# Editing a minibinder against a C2H2-type domain-containing protein

Target, a C2H2-type domain-containing protein: MLTIDCKDVLSIKNELLVYVADKVAAIPTLKQHQFTLSTFDDDDIIDADLVISAIKEYLDSIDEGKNFAVISNDRKINITSISGRVIERESVEQSEMFTCTHCGFVTRYQVELNVHMRIHYL

Starting binder: SDEAMFEVLYRLYKRFSKKKDKQLKKLKKLYEVSIEEYYEFKNEEVKKAIAYLIELIKEVINQ

In silico complex, binder last:
């Protein structure tokens, strides 16, 4: 189990969780100020260096990599603001919509569209 | 958030389904986790989406 402390980057905690958990193929648990990563196999240990790399990749993708230090100690990773930088939360009002090309059915979720499409091939 | 958790579970489903022969144990665990998360979700639209995901995981396991 590996804990990522997001106190200095709360505005991107959810996005960071999605990116990192997908990158390392781990099961996340979301909390107020942190998230944890667990393995699918109890014998596996999550590589902290891989997680640090993934966090740094994400921060670089939003042009924040130089503003935060990512340091691990004893199965906890801290993302600490170097300069007092605060990432402001952006409002994400628009999400991609998935549309059935046969009947015009619309959903926010690819998985719902996938199941819907079976109707057209029965 | 419910949306973030669902997104991760869906991405893991896609990853594990591509290599089913090597990842069947992980797909079975993902199935269990997805059912547990279904009962934890508060957003009804996300609960509907994860219900579809659970069905898709079950299908891949049983092929």
């Amino acid at each position: 189990m590996l804990t990522i402390d997001c106190k200095d980057v709360l505005s991107i905690k959810n996005e960071l969780l999605v990116y990192v958990a997908d990158k390392v193929a781990a099961i996340p648990t979301l909390k107020q100020h942190q998230f944890t990563l667990s393995t699918f196999d109890d014998d596996d240990i999550i590589d902290a260096d891989l997680v640090i790399s993934a966090i740094k990749e994400y921060l670089d993708s939003i042009d924040e990599g130089k503003n935060f230090a990512v340091i691990s100690n004893d199965r906890k990773i801290n993302i600490t603001s170097i300069s007092g930088r605060v990432i402001e939360r952006e409002s994400v009002e628009q999400s991609e919509m998935f549309t059935c090309t046969h009947c015009g059915f619309v959903t926010r979720y690819q998985v719902e569209l996938n199941v819907h499409m079976r109707i057209h091939y029965l | 958030s419910d949306e973030a958790m669902f997104e991760v579970l869906y991405r893991l489903y896609k990853r594990f389904s591509k290599k089913k022969d090597k990842q069947l144990k992980k797909l079975k665990k993902l199935y269990e986790v997805s059912i547990e998360e279904y009962y934890e979700f508060k957003n009804e639209e996300v609960k509907k989406a994860i219900a579809y995901l659970i069905e898709l995981i079950k299908e891949v396991i049983n092929q």

All structures and binding outcomes here are computed estimates, untested by experiment.

## Leucine 12 to phenylalanine, leucine 53 to tryptophan, glutamate 59 to glutamine

In the starting binder, the first incumbent, Leu12 rests against target Ala25 and Phe40, Leu53 grazes Val111, and Glu59 pairs with Arg118. The variant is predicted to engage the target far less strongly. No reliable pose emerges; crowding or the lost charge could be responsible.

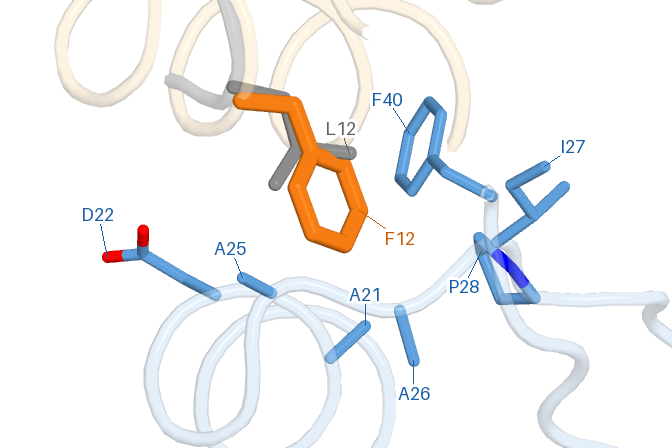
Leucine 12 to phenylalanine on the incumbent's pose, near target Ala25 and Phe40 (old side chain gray, new orange, target blue). Here and below, any dashes link polar atoms that lie close in one sampled model; some don't hold up in repeat predictions, and the text doesn't count them.

## Asparagine 43 to serine, isoleucine 50 to leucine, leucine 56 to glutamate

Of these binder residues, only Leu56 in helix 3 steadily touches the target, at Val111 and Val115. Following these edits, the binder is expected to bind more tightly, and it becomes the incumbent. Glu56 keeps the Val115 contact and adds a salt bridge to target Arg118, a plausible benefit, though no edit is isolated.

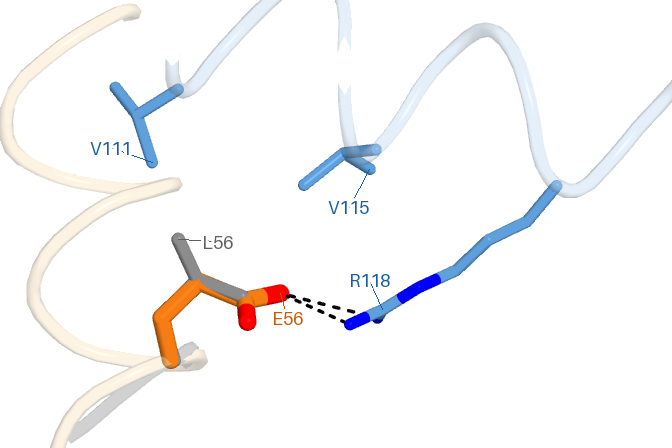
Leucine 56 to glutamate, with target Val111, Val115 and Arg118.

## Glutamate 3 to arginine, glutamate 7 to methionine, tyrosine 52 to methionine

Binder Glu3 brushes target Arg108 and Tyr109, Glu7 meets Val18, and Tyr52 covers Val111, Glu112 and Val115. By the model's reckoning, this design is a far weaker binder than the incumbent. Both methionines keep the old contacts, while Arg3 sits near the likewise positive Arg108. Each edit's share of the loss is unclear.

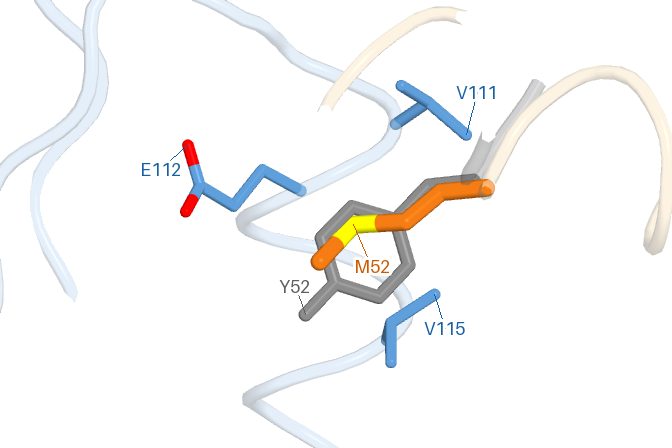
Tyrosine 52 to methionine, with target Val111, Glu112 and Val115.

## Glutamate 7 to methionine

Binder Glu7, lying against target Val18 from helix 1, now changes alone. The computed strength of binding shrinks, though less than with the triple edit. Met7 still touches Val18, and binder Glu3 now lies near target Glu93, where repulsion between the acids may contribute.

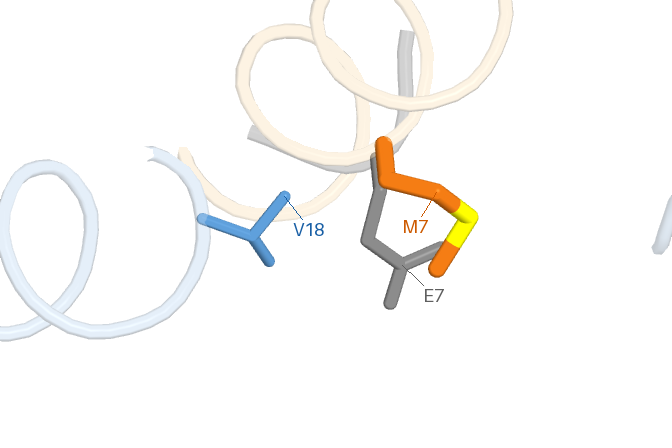
Glutamate 7 to methionine, with target Val18.

## Phenylalanine 6 to histidine, tyrosine 10 to arginine, phenylalanine 16 to leucine

Along binder helix 1, Phe6 contacts target Tyr109 and Val111, Tyr10 also meets Val111, and Phe16 meets Phe40. The modeled variant engages the target far less strongly than the incumbent and has no dependable pose. Polar replacements probably suit the greasy Val111 poorly, but three residues change at once.

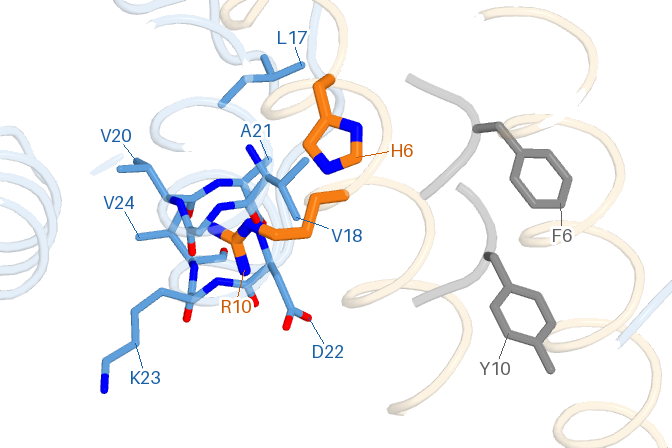
Tyrosine 10 to arginine and phenylalanine 6 to histidine on the incumbent's pose, with target Leu17 through Val24.

## Lysine 26 to leucine

Lys26, in binder helix 2, leans on target Phe40. After this edit, the binder is predicted to hold far less tightly. Leu26 touches target Ala25 instead and the pose shifts: binder Ser1, Met5 and Glu7 lose contacts, although Val8, Leu12 and Arg15 gain some. Lysine's long, flexible chain may fit against Phe40 in a way branched leucine cannot.

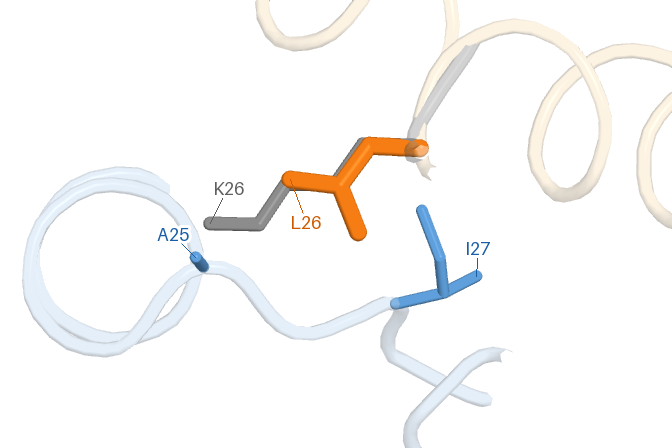
Lysine 26 to leucine, with the incumbent laid onto the new pose near target Ala25 and Ile27.

## Valine 8 to isoleucine

Val8, in binder helix 1, sits among target Leu17, Val18, Ala21 and Pro28. The model rates this design about as good a binder as the incumbent, which stays. Ile8 keeps Ala21 and Pro28 but trades Leu17 and Val18 for Asp22, so the extra carbon seems to redistribute packing without improving it.

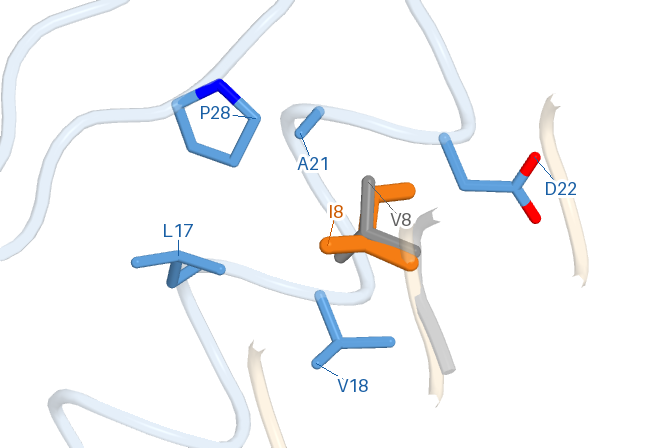
Valine 8 to isoleucine, with target Leu17, Val18, Ala21, Asp22 and Pro28.

## Lysine 26 to arginine, valine 33 to serine

Binder helix 2 places Lys26 on target Phe40 and Val33 on Ile27. Predicted binding strength falls steeply, leaving no trustworthy pose. Arginine preserves the charge, so its broader tip, or serine's poor match to the nonpolar Ile27, may be the cause.

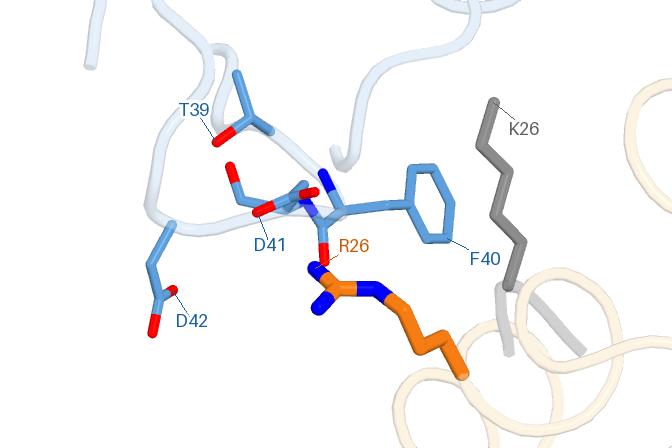
Lysine 26 to arginine on the incumbent's pose, with target Thr39 through Asp42.

## Glutamate 56 to tyrosine

Binder Glu56 touches target Val115 and pairs with Arg118. This variant is expected to engage the target far less strongly than the incumbent, and its placement is uncertain. Since uncharged leucine is tolerated here in the starting binder, the ring's bulk probably matters beyond the lost salt bridge.

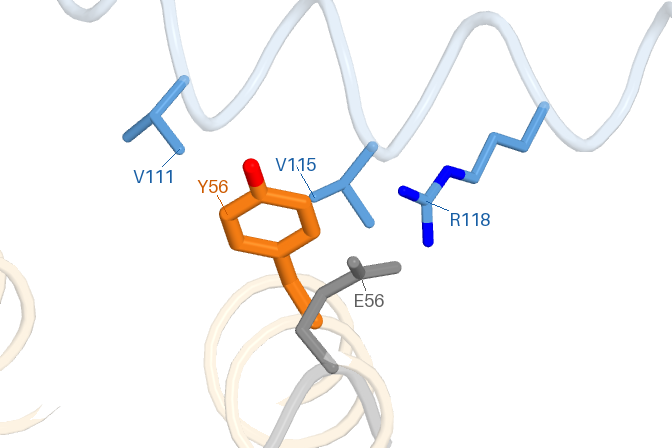
Glutamate 56 to tyrosine, with target Val111, Val115 and Arg118.

## Glutamate 7 to leucine

Binder Glu7 rests against target Val18. With leucine in its place, the modeled binder holds far less tightly. Leu7 also meets Val18, so the contacts do not explain the loss. As with methionine, a nonpolar neighbor is no guarantee that a nonpolar replacement helps.

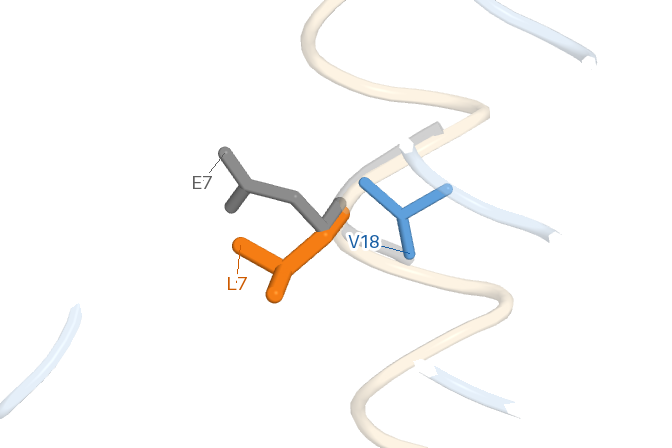
Glutamate 7 to leucine, with target Val18.

## Glutamate 59 to leucine

Glu59, late in binder helix 3, forms a salt bridge with target Arg118. By the model's estimate, this design is a much weaker binder than the incumbent and cannot be placed reliably. Leucine, like the earlier glutamine, is neutral, suggesting that the charge pair anchors this end of the helix.

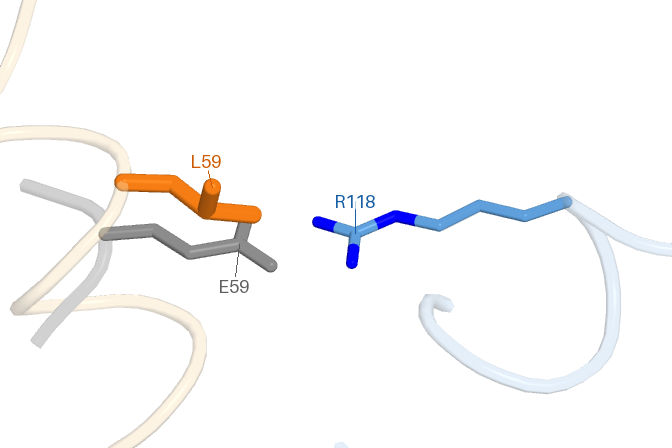
Glutamate 59 to leucine on the incumbent's pose, with target Arg118.

## Alanine 4 to arginine, leucine 53 to methionine

Binder Ala4 fits against target Asn14, while Leu53 skims Val111. Computed binding strength drops sharply, with no convincing pose. Arginine may be too large for the space beside Asn14, though the methionine could also contribute.

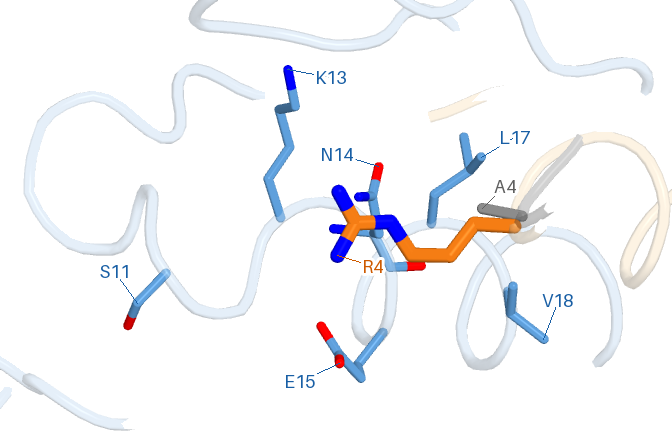
Alanine 4 to arginine on the incumbent's pose, with target Lys13, Asn14 and Glu15.

## Lysine 26 to threonine, valine 46 to tyrosine, glutamate 56 to alanine

Binder Lys26 meets target Phe40, Val46 grazes Tyr109, and Glu56 contacts Val115 and Arg118. The variant is predicted to engage far more weakly than the incumbent. Its pose is unresolved; shortening two contacting side chains and enlarging a marginal one could each do harm.

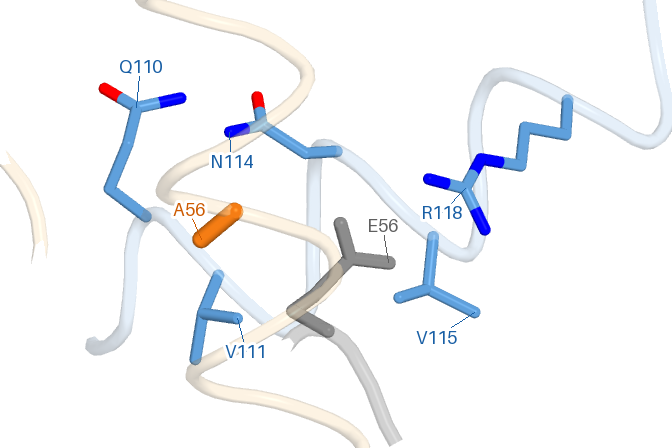
Glutamate 56 to alanine on the incumbent's pose, with target Asn114, Val115 and Arg118.

## Valine 8 to alanine

Binder Val8 contacts target Leu17, Val18, Ala21 and Pro28. Following this edit, the binder is expected to bind more tightly, and it becomes the incumbent. Ala8 only brushes the target, but binder Met5 now reaches Leu17. A smaller side chain may let helix 1 settle in a way that neither valine nor isoleucine allows.

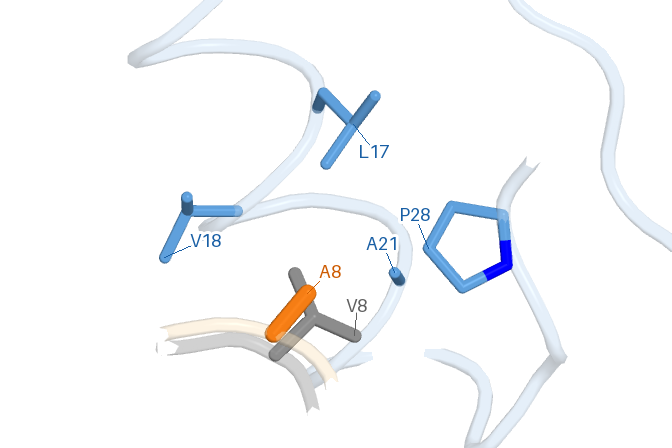
Valine 8 to alanine, with target Leu17, Val18, Ala21 and Pro28.

## Arginine 11 to tryptophan, phenylalanine 16 to tyrosine

Binder Arg11 lies along target Val18 and forms a salt bridge with Asp22, while Phe16 touches Phe40. The model judges this design a far weaker binder than the incumbent and finds no firm pose. Tryptophan cannot balance Asp22's charge, a likely cost, although tyrosine's added hydroxyl may matter too.

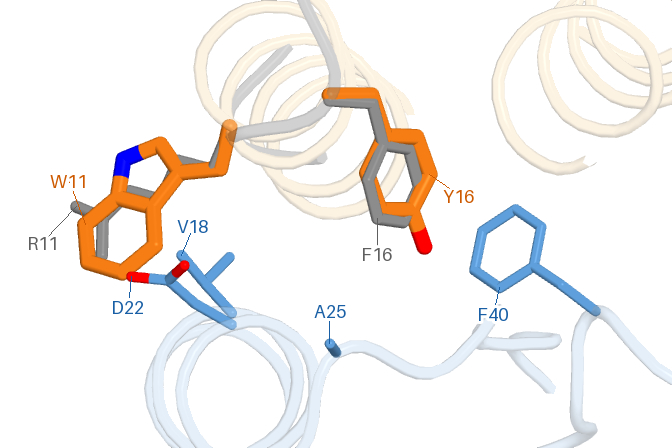
Arginine 11 to tryptophan and phenylalanine 16 to tyrosine on the incumbent's pose, with target Asp22 and Phe40.

## Phenylalanine 6 to tryptophan, leucine 30 to isoleucine, alanine 49 to lysine

Binder Phe6 and Ala49 both touch target Tyr109, Phe6 also meets Val111, and Leu30 meets Phe40. Predicted binding strength shrinks greatly. In a shifted pose, Trp6 moves to target Val115, Lys49 grazes Glu112 and Ile30 keeps Phe40. Binder Glu45 loses its hold on Arg108 and Tyr109, and Met5 leaves Leu17. Added bulk around Tyr109 may dislodge the binder.

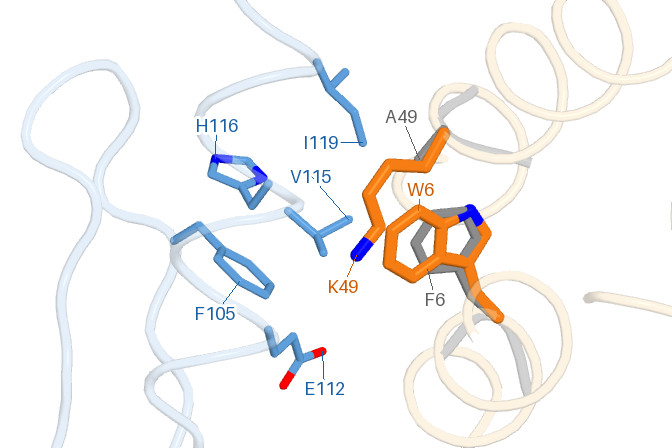
Phenylalanine 6 to tryptophan and alanine 49 to lysine, with the incumbent laid onto the new pose near target Glu112 and Val115.

## Glutamate 3 to arginine, leucine 9 to tyrosine

Neither Glu3 nor Leu9, in the incumbent's helix 1, steadily touches the target. With these edits, the binder is predicted to bind more tightly, and it becomes the incumbent. Arg3 forms a salt bridge with target Glu93 and lies against Arg108 despite their like charges. Tyr9 rests on target Pro28 and hydrogen bonds to its backbone. Either new attachment could explain the gain.

Elsewhere, binder Met5 gains target Thr29, Glu45 hydrogen bonds to Tyr109, and Glu56 trades its Arg118 salt bridge for a hydrogen bond to Asn114.

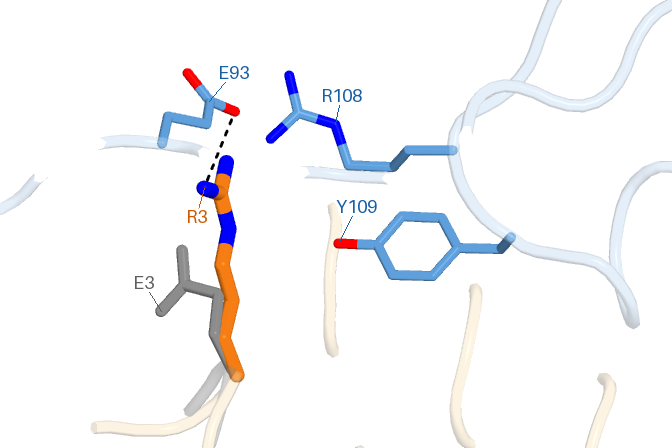
Glutamate 3 to arginine, with target Glu93, Arg108 and Tyr109.

## Glutamate 7 to methionine, valine 46 to isoleucine

Binder Glu7 contacts target Val18, and Val46 skims Tyr109. The modeled variant engages the target less strongly than the incumbent. The pose shifts, with Met7 spanning Val18 and Tyr109 and Ile46 brushing target Glu112. Binder Arg3 loses its bridge to Glu93 and Glu45 leaves Tyr109, losses that probably outweigh the new packing.

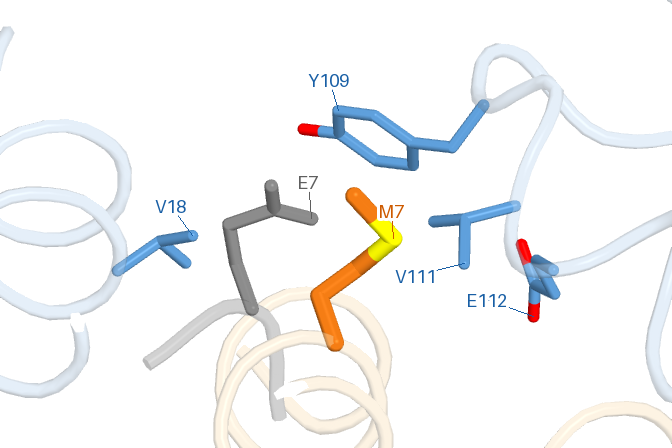
Glutamate 7 to methionine, with target Val18, Tyr109, Val111 and Glu112.

## The edits carried forward

The best design combines glutamate 3 to arginine, valine 8 to alanine, leucine 9 to tyrosine, asparagine 43 to serine, isoleucine 50 to leucine and leucine 56 to glutamate. It is predicted to bind far better than the starting binder, through a confidently modeled interface.

Final binder: SDRAMFEAYYRLYKRFSKKKDKQLKKLKKLYEVSIEEYYEFKSEEVKKALAYLIEEIKEVINQ

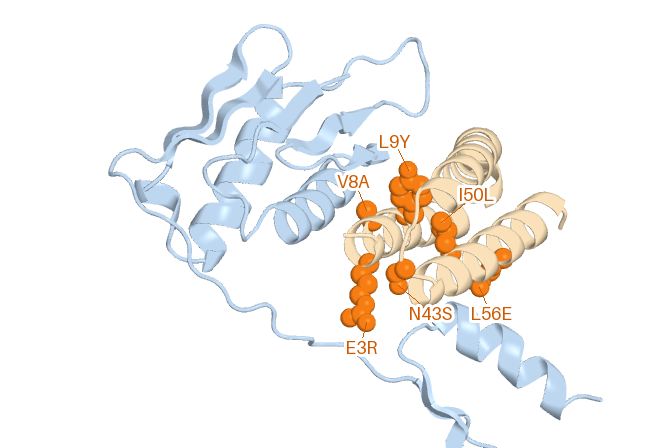
The final complex, with the target pale blue, the binder pale orange and the edited side chains as orange spheres.

## What this target wants from a binder

The predictions favor nonpolar cover on three target patches. Binder Met5 and Tyr9 meet the surface around Pro28, with tyrosine adding a backbone hydrogen bond. Binder Leu12, Phe16, Leu30, Val33 and the long chains of Lys26 and Lys29 cover Phe40 and Ile27. The binder's aromatic Phe6, Tyr10 and Tyr52 cover Tyr109, Val111 and Val115.

Around these patches, they favor complementary charges: binder arginines at 11 and 15 for target Asp22 and at 3 for Glu93, and glutamates at 45 for Arg108 and at 59 for Arg118. Of these, only Glu59 is tested alone. Binder Glu56 offers a polar partner for target Asn114 or Arg118.

They also favor a small residue at binder position 8 and, less certainly, at 4 and 49. Single edits argue against methionine or leucine at 7, leucine at 26 or 59, and tyrosine at 56. Combined edits suggest caution with larger rings at 6, 12 and 53, and with removing the charge at 11.